Biochemist: How does a small helical protein grip a surface where exposed hydrophobic side chains lie among so many carboxylates? That is the problem posed by this site on transcription elongation factor 1 homolog from Arachis.

The target sequence is: MGKRKSRKKTAAPKKKREKLETVFSCPFCNHENSVECHICDGFSDMKNMIGELACRICQESFSTAITALSEPIDIYSEWIDECERVNKLEEEGEEA

The starting minibinder is: SEEELEELQEEMQEIVEEFQEILEANPGLSSKEIRRLFFKYFRKIKRAYMEAIENGLDVPKKIFYKYVKKLERIFMKAMKRAQ

Folding the sequences together gives this model.
Amino acid sequence: MGKRKSRKKTAAPKKKREKLETVFSCPFCNHENSVECHICDGFSDMKNMIGELACRICQESFSTAITALSEPIDIYSEWIDECERVNKLEEEGEEA
Amino acid sequence: SEEELEELQEEMQEIVEEFQEILEANPGLSSKEIRRLFFKYFRKIKRAYMEAIENGLDVPKKIFYKYVKKLERIFMKAMKRAQ
Repeated sequence: MGKRKSRKKTAAPKKKREKLETVFSCPFCNHENSVECHICDGFSDMKNMIGELACRICQESFSTAITALSEPIDIYSEWIDECERVNKLEEEGEEA
Repeated sequence: SEEELEELQEEMQEIVEEFQEILEANPGLSSKEIRRLFFKYFRKIKRAYMEAIENGLDVPKKIFYKYVKKLERIFMKAMKRAQ
């Protein structure tokens, strides 16, 4: 297949998804696109940047300090890491 | 470089495939066990991504998002079966 005009200028405008980078699946209630992440930059200075997320269905929520380079996926990834850490502590307690 | 980025994506894809294979090989896993595996494999994806950035590779965030989304789809499918 040649390289005529298949590079998305005309072929895929209908694929303009608007928010895939800001919503994610909830591992607790198993609903897709139910977790929405927000960057709360209510202060103009960078040391007060907070990222928040919440599941619309089960109301799980999380917040963490972020940087000006952080994006919604980074907030989600910190949440999943915290979930794993808590889950491992529970598993180790069961073994003990 | 483009080679390094492609190698990273191959590594991430292998991680995703391993997650899927473990779930397929163990259809009797509980929701708790499936969730634990999801957290473990998510960490593997994140570690690969973070190590590449720490080594100076310019990795677009959309790459991290892409593989996280693949992992999510496999996880959700497994959780629906376990319910």

Structural biologist: It has to cover the nonpolar patches without stranding charges away from water, and it approaches with its second and third helices. All structures and binding effects here are computational predictions, not laboratory measurements. Each variant is compared with the incumbent, the best design so far. Mutations are always in the binder, and the partners they touch belong to the target.

Biochemist: Take methionine 79 to isoleucine, in the third helix. The methionine rests against the target's Asn30.

Structural biologist: The score is essentially unchanged, so the starting design stays. Isoleucine reaches the same asparagine, apparently an equivalent contact.

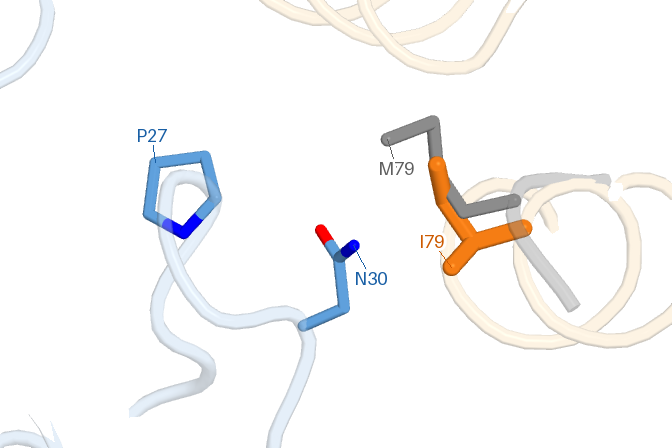
Methionine 79 to isoleucine near Pro27 and Asn30, with the old side chain gray, the new one orange and target residues blue. Throughout, dashed lines are the polar contacts of just the one model drawn; the description keeps to bonds found in a majority of the models.

Biochemist: What about arginine 35 to tyrosine? This second-helix arginine lies against the target's Phe28 and hydrogen bonds to the Pro27 backbone.

Structural biologist: That is predicted to destabilize the complex greatly, and no reliable binding arrangement emerges. A rigid ring may be unable to follow this loop as a long, flexible arginine can.

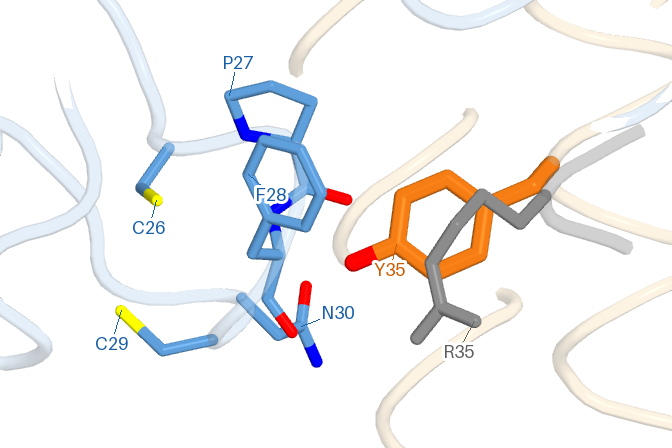
Arginine 35 to tyrosine beside the target loop from Cys26 to Asn30.

Biochemist: Consider tyrosine 65 to histidine, with lysines 69 and 80 to arginine. In the third helix, Tyr65 covers the target's Leu20, Glu21, Phe24 and Ile73, while the lysines graze Asn33 and Glu32, respectively.

Structural biologist: The calculation has no real preference, so nothing is kept. Histidine holds the tyrosine's partners except Leu20, the arginines remain peripheral, and the binder's Arg43 stops packing against Glu84. The smaller ring seems adequate.

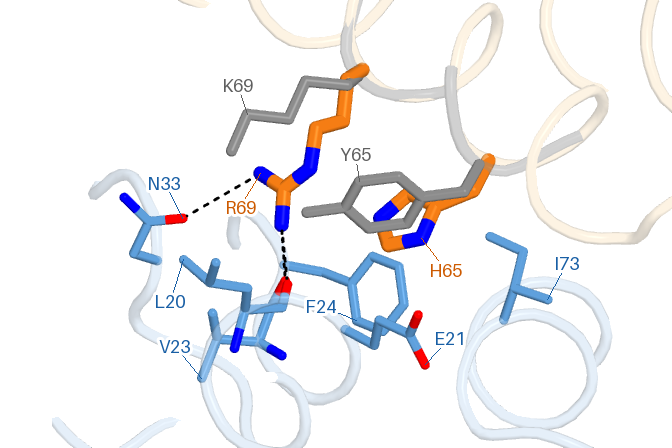
Tyrosine 65 to histidine and lysine 69 to arginine near Leu20, Glu21, Phe24 and Ile73.

Biochemist: And valine 16 to isoleucine, methionine 76 to phenylalanine, and lysines 40 and 77 to arginine? Met76 sits on the target's Ser25, Asn30, His31 and Glu32. Lys40 skims Glu84, and the others have no lasting partner.

Structural biologist: Predicted binding stays about level, and the incumbent remains. Phenylalanine keeps only Asn30 and Glu32, a loss that seems tolerable here. The conservative mutations add no contacts.

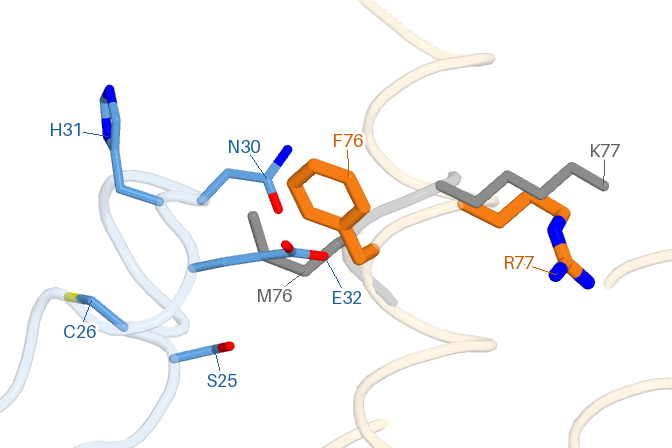
Methionine 76 to phenylalanine and lysine 77 to arginine near Ser25, Asn30, His31 and Glu32.

Biochemist: Now arginine 36 to histidine, glutamate 72 to aspartate and glutamine 83 to asparagine. Arg36 pairs with the target's Glu91. Glu72 lies against Phe24 and hydrogen bonds to Tyr76 and the Ser25 backbone, while the terminal Gln83 brushes Asn30.

Structural biologist: This variant is disfavored by the calculation, and its placement is uncertain. Aspartate may fall short of those hydrogen bonds, and mostly neutral histidine is a poor salt-bridge partner, but their effects cannot be separated.

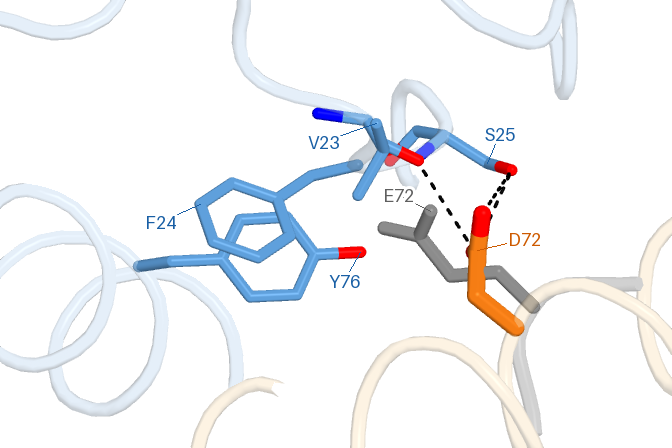
Glutamate 72 to aspartate near Phe24, Ser25 and Tyr76.

Biochemist: How about phenylalanine 39 to tyrosine, arginine 43 to asparagine and lysine 69 to glutamate? Phe39 nestles among the target's Pro27, Ile80, Cys83, Glu84 and Asn87. Arg43 pairs with Glu84, and Lys69 just reaches Asn33.

Structural biologist: Together they are predicted to weaken binding, leaving no dependable model of the complex. A buried hydroxyl could be costly, as could shedding positive charge opposite an acidic surface.

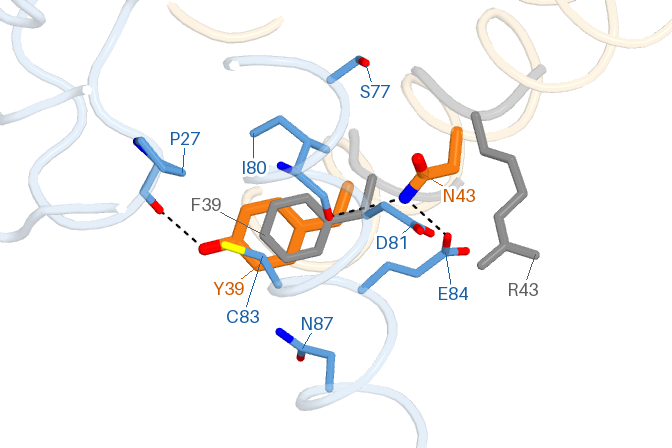
Phenylalanine 39 to tyrosine and arginine 43 to asparagine near Pro27, Ile80, Cys83, Glu84 and Asn87.

Biochemist: What does methionine 76 to leucine do alone, at that contact with the target's Ser25, Asn30, His31 and Glu32?

Structural biologist: It is predicted to stabilize the complex and becomes the incumbent. Leucine keeps all but His31, so added contact is not the explanation. Perhaps a less flexible, helix-friendly side chain pays less to settle into place.

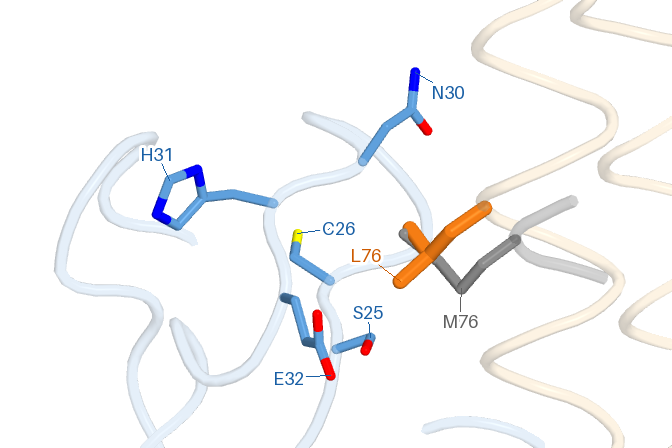
Methionine 76 to leucine against Ser25, Asn30, His31 and Glu32.

Biochemist: With Leu76 present, what of methionine 79 to isoleucine, still facing the target's Asn30?

Structural biologist: Again the score hardly moves, and methionine stays. Either side chain appears to cover Asn30 adequately.

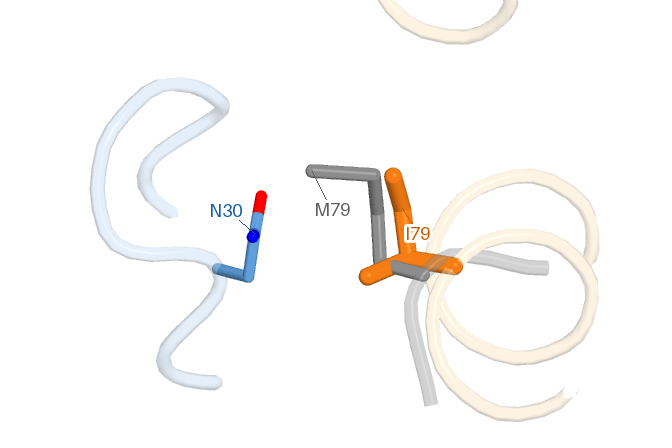
Methionine 79 to isoleucine beside Asn30.

Biochemist: Take lysine 46 to isoleucine, lysine 62 to alanine and leucine 76 to proline. Lys46 hydrogen bonds to the target's Ser77 and forms salt bridges with Glu78 and Asp81. Lys62 has no regular partner, and Leu76 meets Ser25, Asn30 and Glu32.

Structural biologist: The variant is far inferior by the score, with no trustworthy docking. Isoleucine cannot pair with carboxylates, and proline probably disrupts the third helix. Either might be enough.

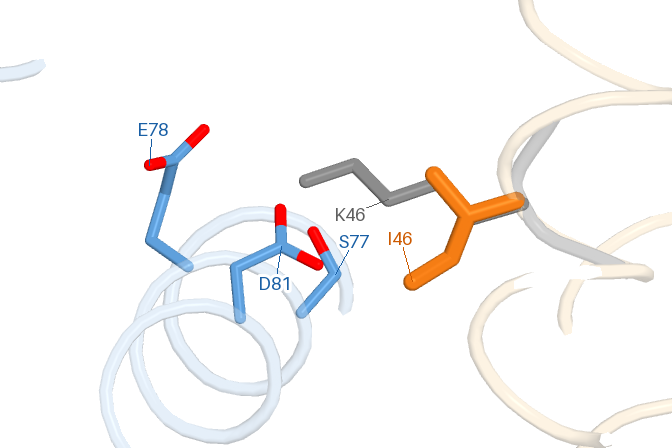
Lysine 46 to isoleucine near Ser77, Glu78 and Asp81, with the variant laid onto the earlier design's pose.

Biochemist: Suppose we combine phenylalanine 64 to tyrosine, lysine 70 to arginine, phenylalanine 75 to histidine and methionine 79 to isoleucine. Phe64 touches the target's Ile73 and Ser77, Phe75 touches Pro27, and Met79 touches Asn30. Lys70 has no stable contact.

Structural biologist: The calculation favors this set, and all of it enters the incumbent. Tyr64 stays on Ile73 and hydrogen bonds to Ser77, while the other mutated positions contact what they did before. The binder's Lys46 and Arg35 lose their hydrogen bonds to Ser77 and Pro27. The new hydroxyl is a plausible contributor, though no variant isolates it.

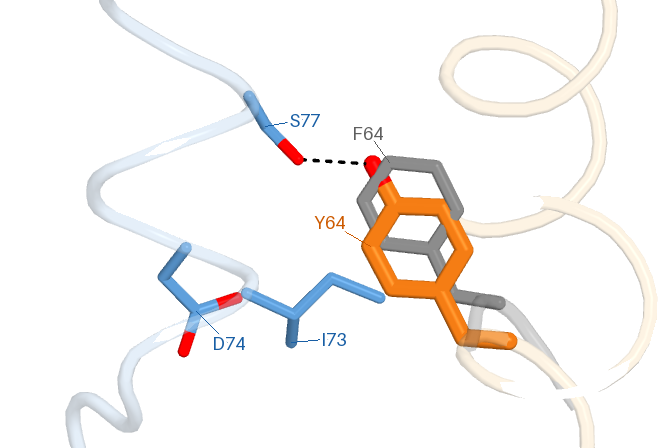
Phenylalanine 64 to tyrosine near Ile73, Asp74 and Ser77.

Biochemist: And tyrosine 65 to histidine by itself? Tyr65 now lies on the target's Glu21, Phe24 and Ile73, hydrogen bonding to the backbones of Glu21 and Ile73.

Structural biologist: It leaves predicted stability much the same and is not adopted. Histidine preserves the packing without those hydrogen bonds. The binder's Lys46 regains its bond to Ser77 and Lys61 leans on Asp74, which may compensate.

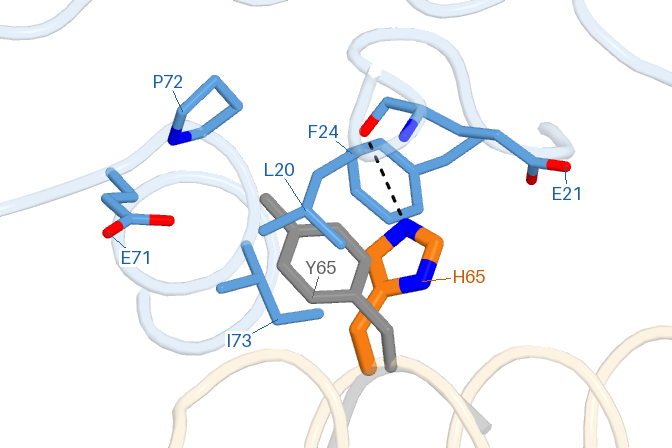
Tyrosine 65 to histidine among Leu20, Glu21, Phe24 and Ile73.

Biochemist: What about lysine 62 to isoleucine, a third-helix position with no consistent target contact?

Structural biologist: It is neither favored nor disfavored, so lysine stays. Isoleucine finds no steady partner either, which probably explains the indifference.

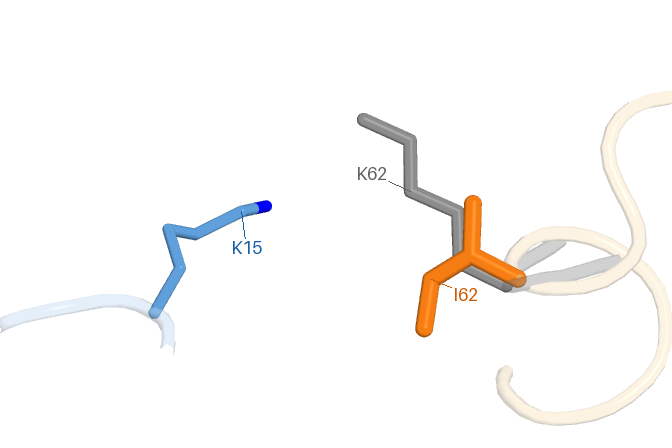
Lysine 62 to isoleucine, shown with the target's Lys15.

Biochemist: Then phenylalanine 38 to valine, in the second helix? The ring leans on the target's Pro27.

Structural biologist: Binding is predicted to weaken sharply. Valine loses Pro27, and the interface shifts: the binder's Arg36 leaves Glu91 for Asn87, Lys40 picks up Glu91, and Phe42 loses Ser77. The large ring may brace its neighbours as well as touching the target.

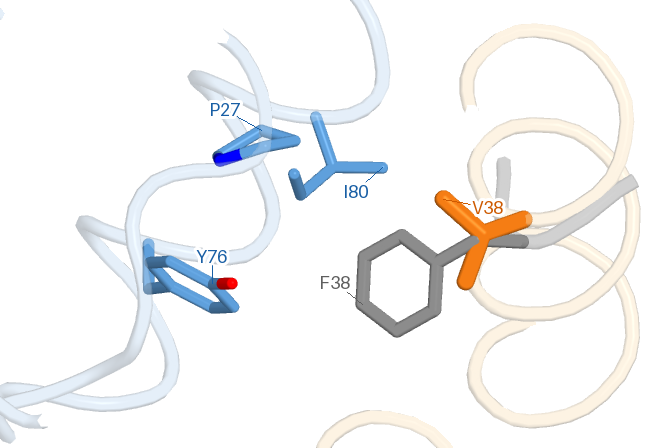
Phenylalanine 38 to valine near Pro27, Tyr76 and Ile80.

Biochemist: Consider arginine 35 to phenylalanine, arginine 43 to histidine and tyrosine 65 to methionine. Arg35 covers the target's Pro27 and Phe28, Arg43 pairs with Glu84, and Tyr65 engages Glu21, Phe24 and Ile73.

Structural biologist: The calculation strongly disfavors them and cannot place the binder convincingly. A ring at position 35 echoes the earlier tyrosine result, but losing Arg43's charge or Tyr65's hydrogen bonds could also contribute.

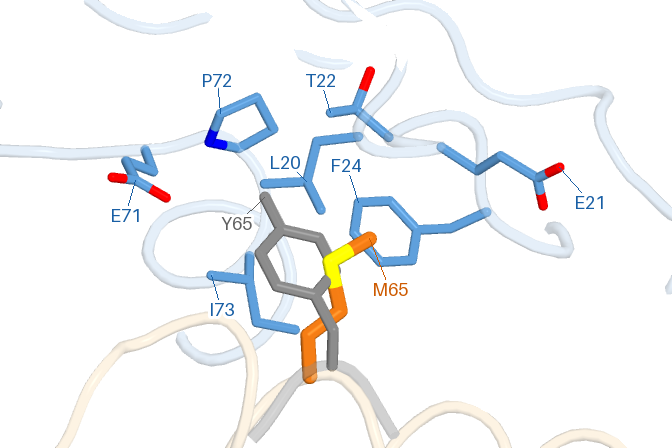
Tyrosine 65 to methionine near Leu20, Glu21, Phe24 and Ile73.

Biochemist: What happens with lysine 61 to arginine, histidine 75 to leucine and leucine 76 to phenylalanine? Lys61 lies on the target's Glu71 and Ile73 and pairs with Asp74. His75 meets Pro27, and Leu76 meets Ser25, Asn30 and Glu32.

Structural biologist: By the score, this variant is inferior. Arg61 leaves Ile73 but adds a salt bridge to Glu71 and a hydrogen bond to the Leu69 backbone. Leu75 keeps Pro27, while Phe76 loses Ser25 and hydrogen bonds to Asn30 through its backbone. The contacts offer no clear explanation, and extra polar bonds evidently guarantee nothing.

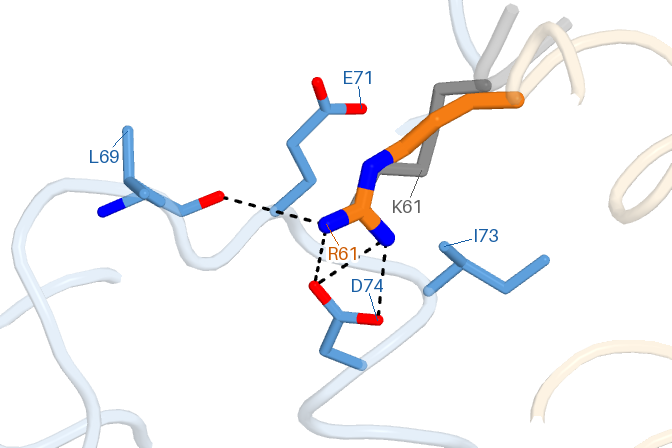
Lysine 61 to arginine near Leu69, Glu71, Ile73 and Asp74.

Biochemist: And arginine 43 to tryptophan alone? The arginine pairs with the target's Glu84 but also sits near the positively charged Arg85.

Structural biologist: The complex is predicted to be severely destabilized. Tryptophan merely grazes Asp81, and across the interface the binder's Glu72 loses Phe24 and its bond to the Ser25 backbone. The salt bridge probably outweighs any repulsion, though the indole's bulk may also disturb the fit.

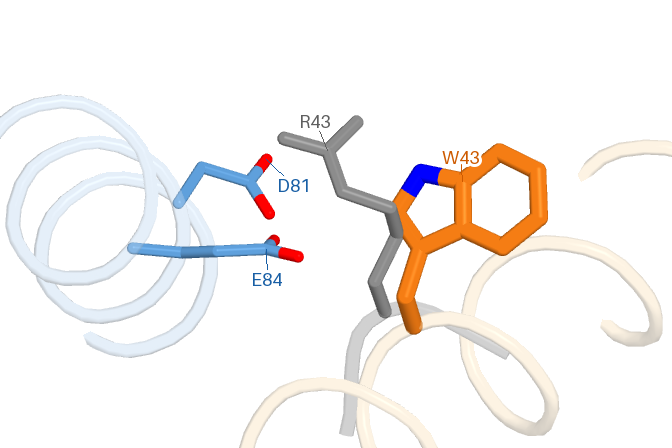
Arginine 43 to tryptophan near Asp81 and Glu84.

Biochemist: Take lysine 62 to isoleucine, tyrosine 65 to histidine and lysine 66 to arginine together. Neither lysine holds the target steadily, while Tyr65 engages Glu21, Phe24 and Ile73.

Structural biologist: This is predicted to strengthen binding greatly, and it becomes the incumbent. Ile62 now packs against the target's Glu18, Lys19 and Leu20, and Arg66 forms a salt bridge with Glu18. His65 adds Leu20 and keeps the hydrogen bond to the Glu21 backbone, though the binder's His75 slips from Pro27 and Glu72 loses its bond to Tyr76.

Ile62 and His65 each make little difference alone, so they may cooperate with Arg66 to capture this loop. Arg66 is never tested separately, so its share is unknown.

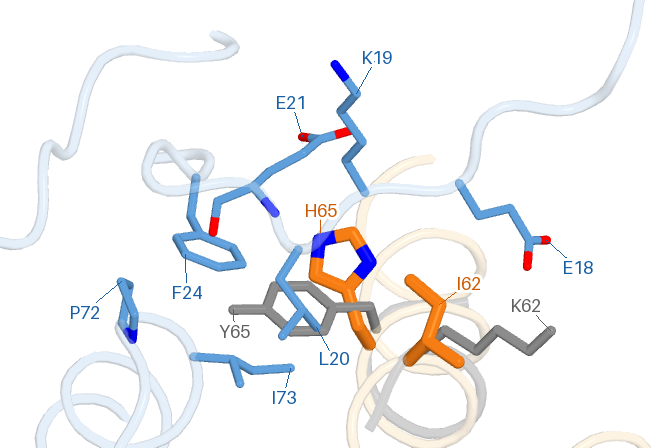
Tyrosine 65 to histidine and lysine 62 to isoleucine beside Glu18, Lys19, Leu20, Glu21 and Phe24.

Biochemist: What of phenylalanine 42 to isoleucine, lysine 46 to glutamate and histidine 75 to tyrosine? Phe42 rests on the target's Tyr76, Ser77 and Ile80. Lys46 pairs with Glu78 and Asp81, and His75 only skims Pro27 and Asn30.

Structural biologist: They are heavily disfavored by the calculation, and no credible arrangement remains. Glutamate would face like charges, and isoleucine probably covers less of the hydrophobic patch, but the blame cannot be apportioned.

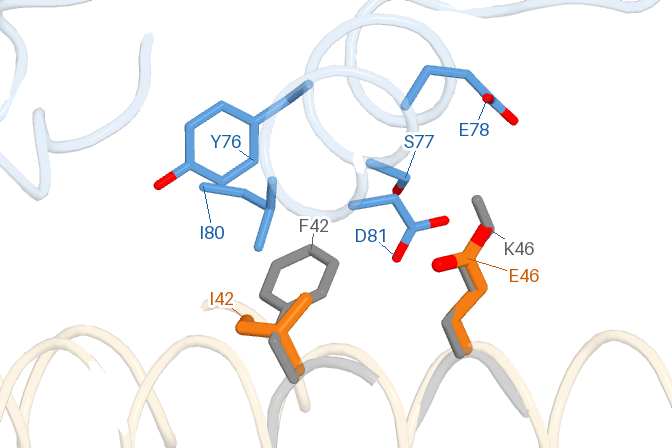
Lysine 46 to glutamate and phenylalanine 42 to isoleucine near Tyr76, Ser77, Glu78, Ile80 and Asp81, with the variant laid onto the earlier design's pose.

Biochemist: Which design is best overall?

Structural biologist: The incumbent carrying Ile62, Tyr64, His65, Arg66, Arg70, His75, Leu76 and Ile79. It is far superior to the start by the score, and its interface is modelled with confidence.

Its sequence is: SEEELEELQEEMQEIVEEFQEILEANPGLSSKEIRRLFFKYFRKIKRAYMEAIENGLDVPKIIYHRYVKRLERIHLKAIKRAQ

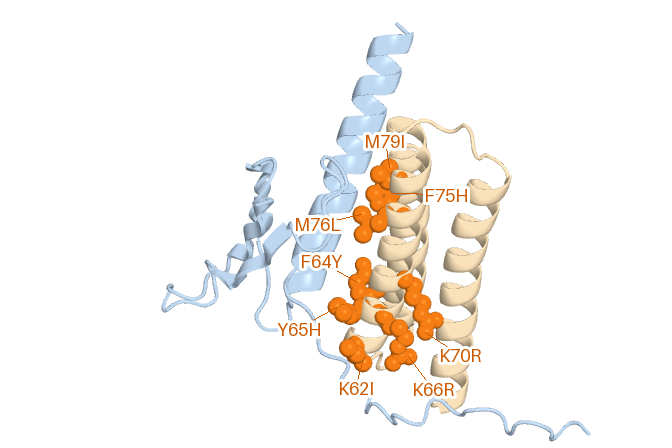
The final complex, with the target pale blue, the binder pale orange and side chains that differ from the start as orange spheres.

Biochemist: So what does this target want from a binder?

Structural biologist: The predictions favor an aromatic centre bordered by positive charge. On the binder's second helix, Phe39 and Phe42 cover the target around Ile80, Phe38 seems to support them, and Arg35 lies along Pro27 and Phe28. Arg36, Arg43 and Lys46 meet the target's Glu91, Glu84 and the Glu78 and Asp81 pair, respectively.

On the third helix, they favor Ile62, His65 and Arg66 together against the target's loop from Glu18 to Phe24. Lys61 pairs with Asp74, Tyr64 offers Ser77 a hydroxyl, Glu72 hydrogen bonds to Ser25, and leucine suits position 76. Position 79 accepts methionine or isoleucine.

The calculations argue against rings at 35 or 43 and against shrinking Phe38 to valine. With less certainty, because those mutations come in groups, they also discourage removing Lys46's positive charge, shortening Glu72 and putting proline in the third helix.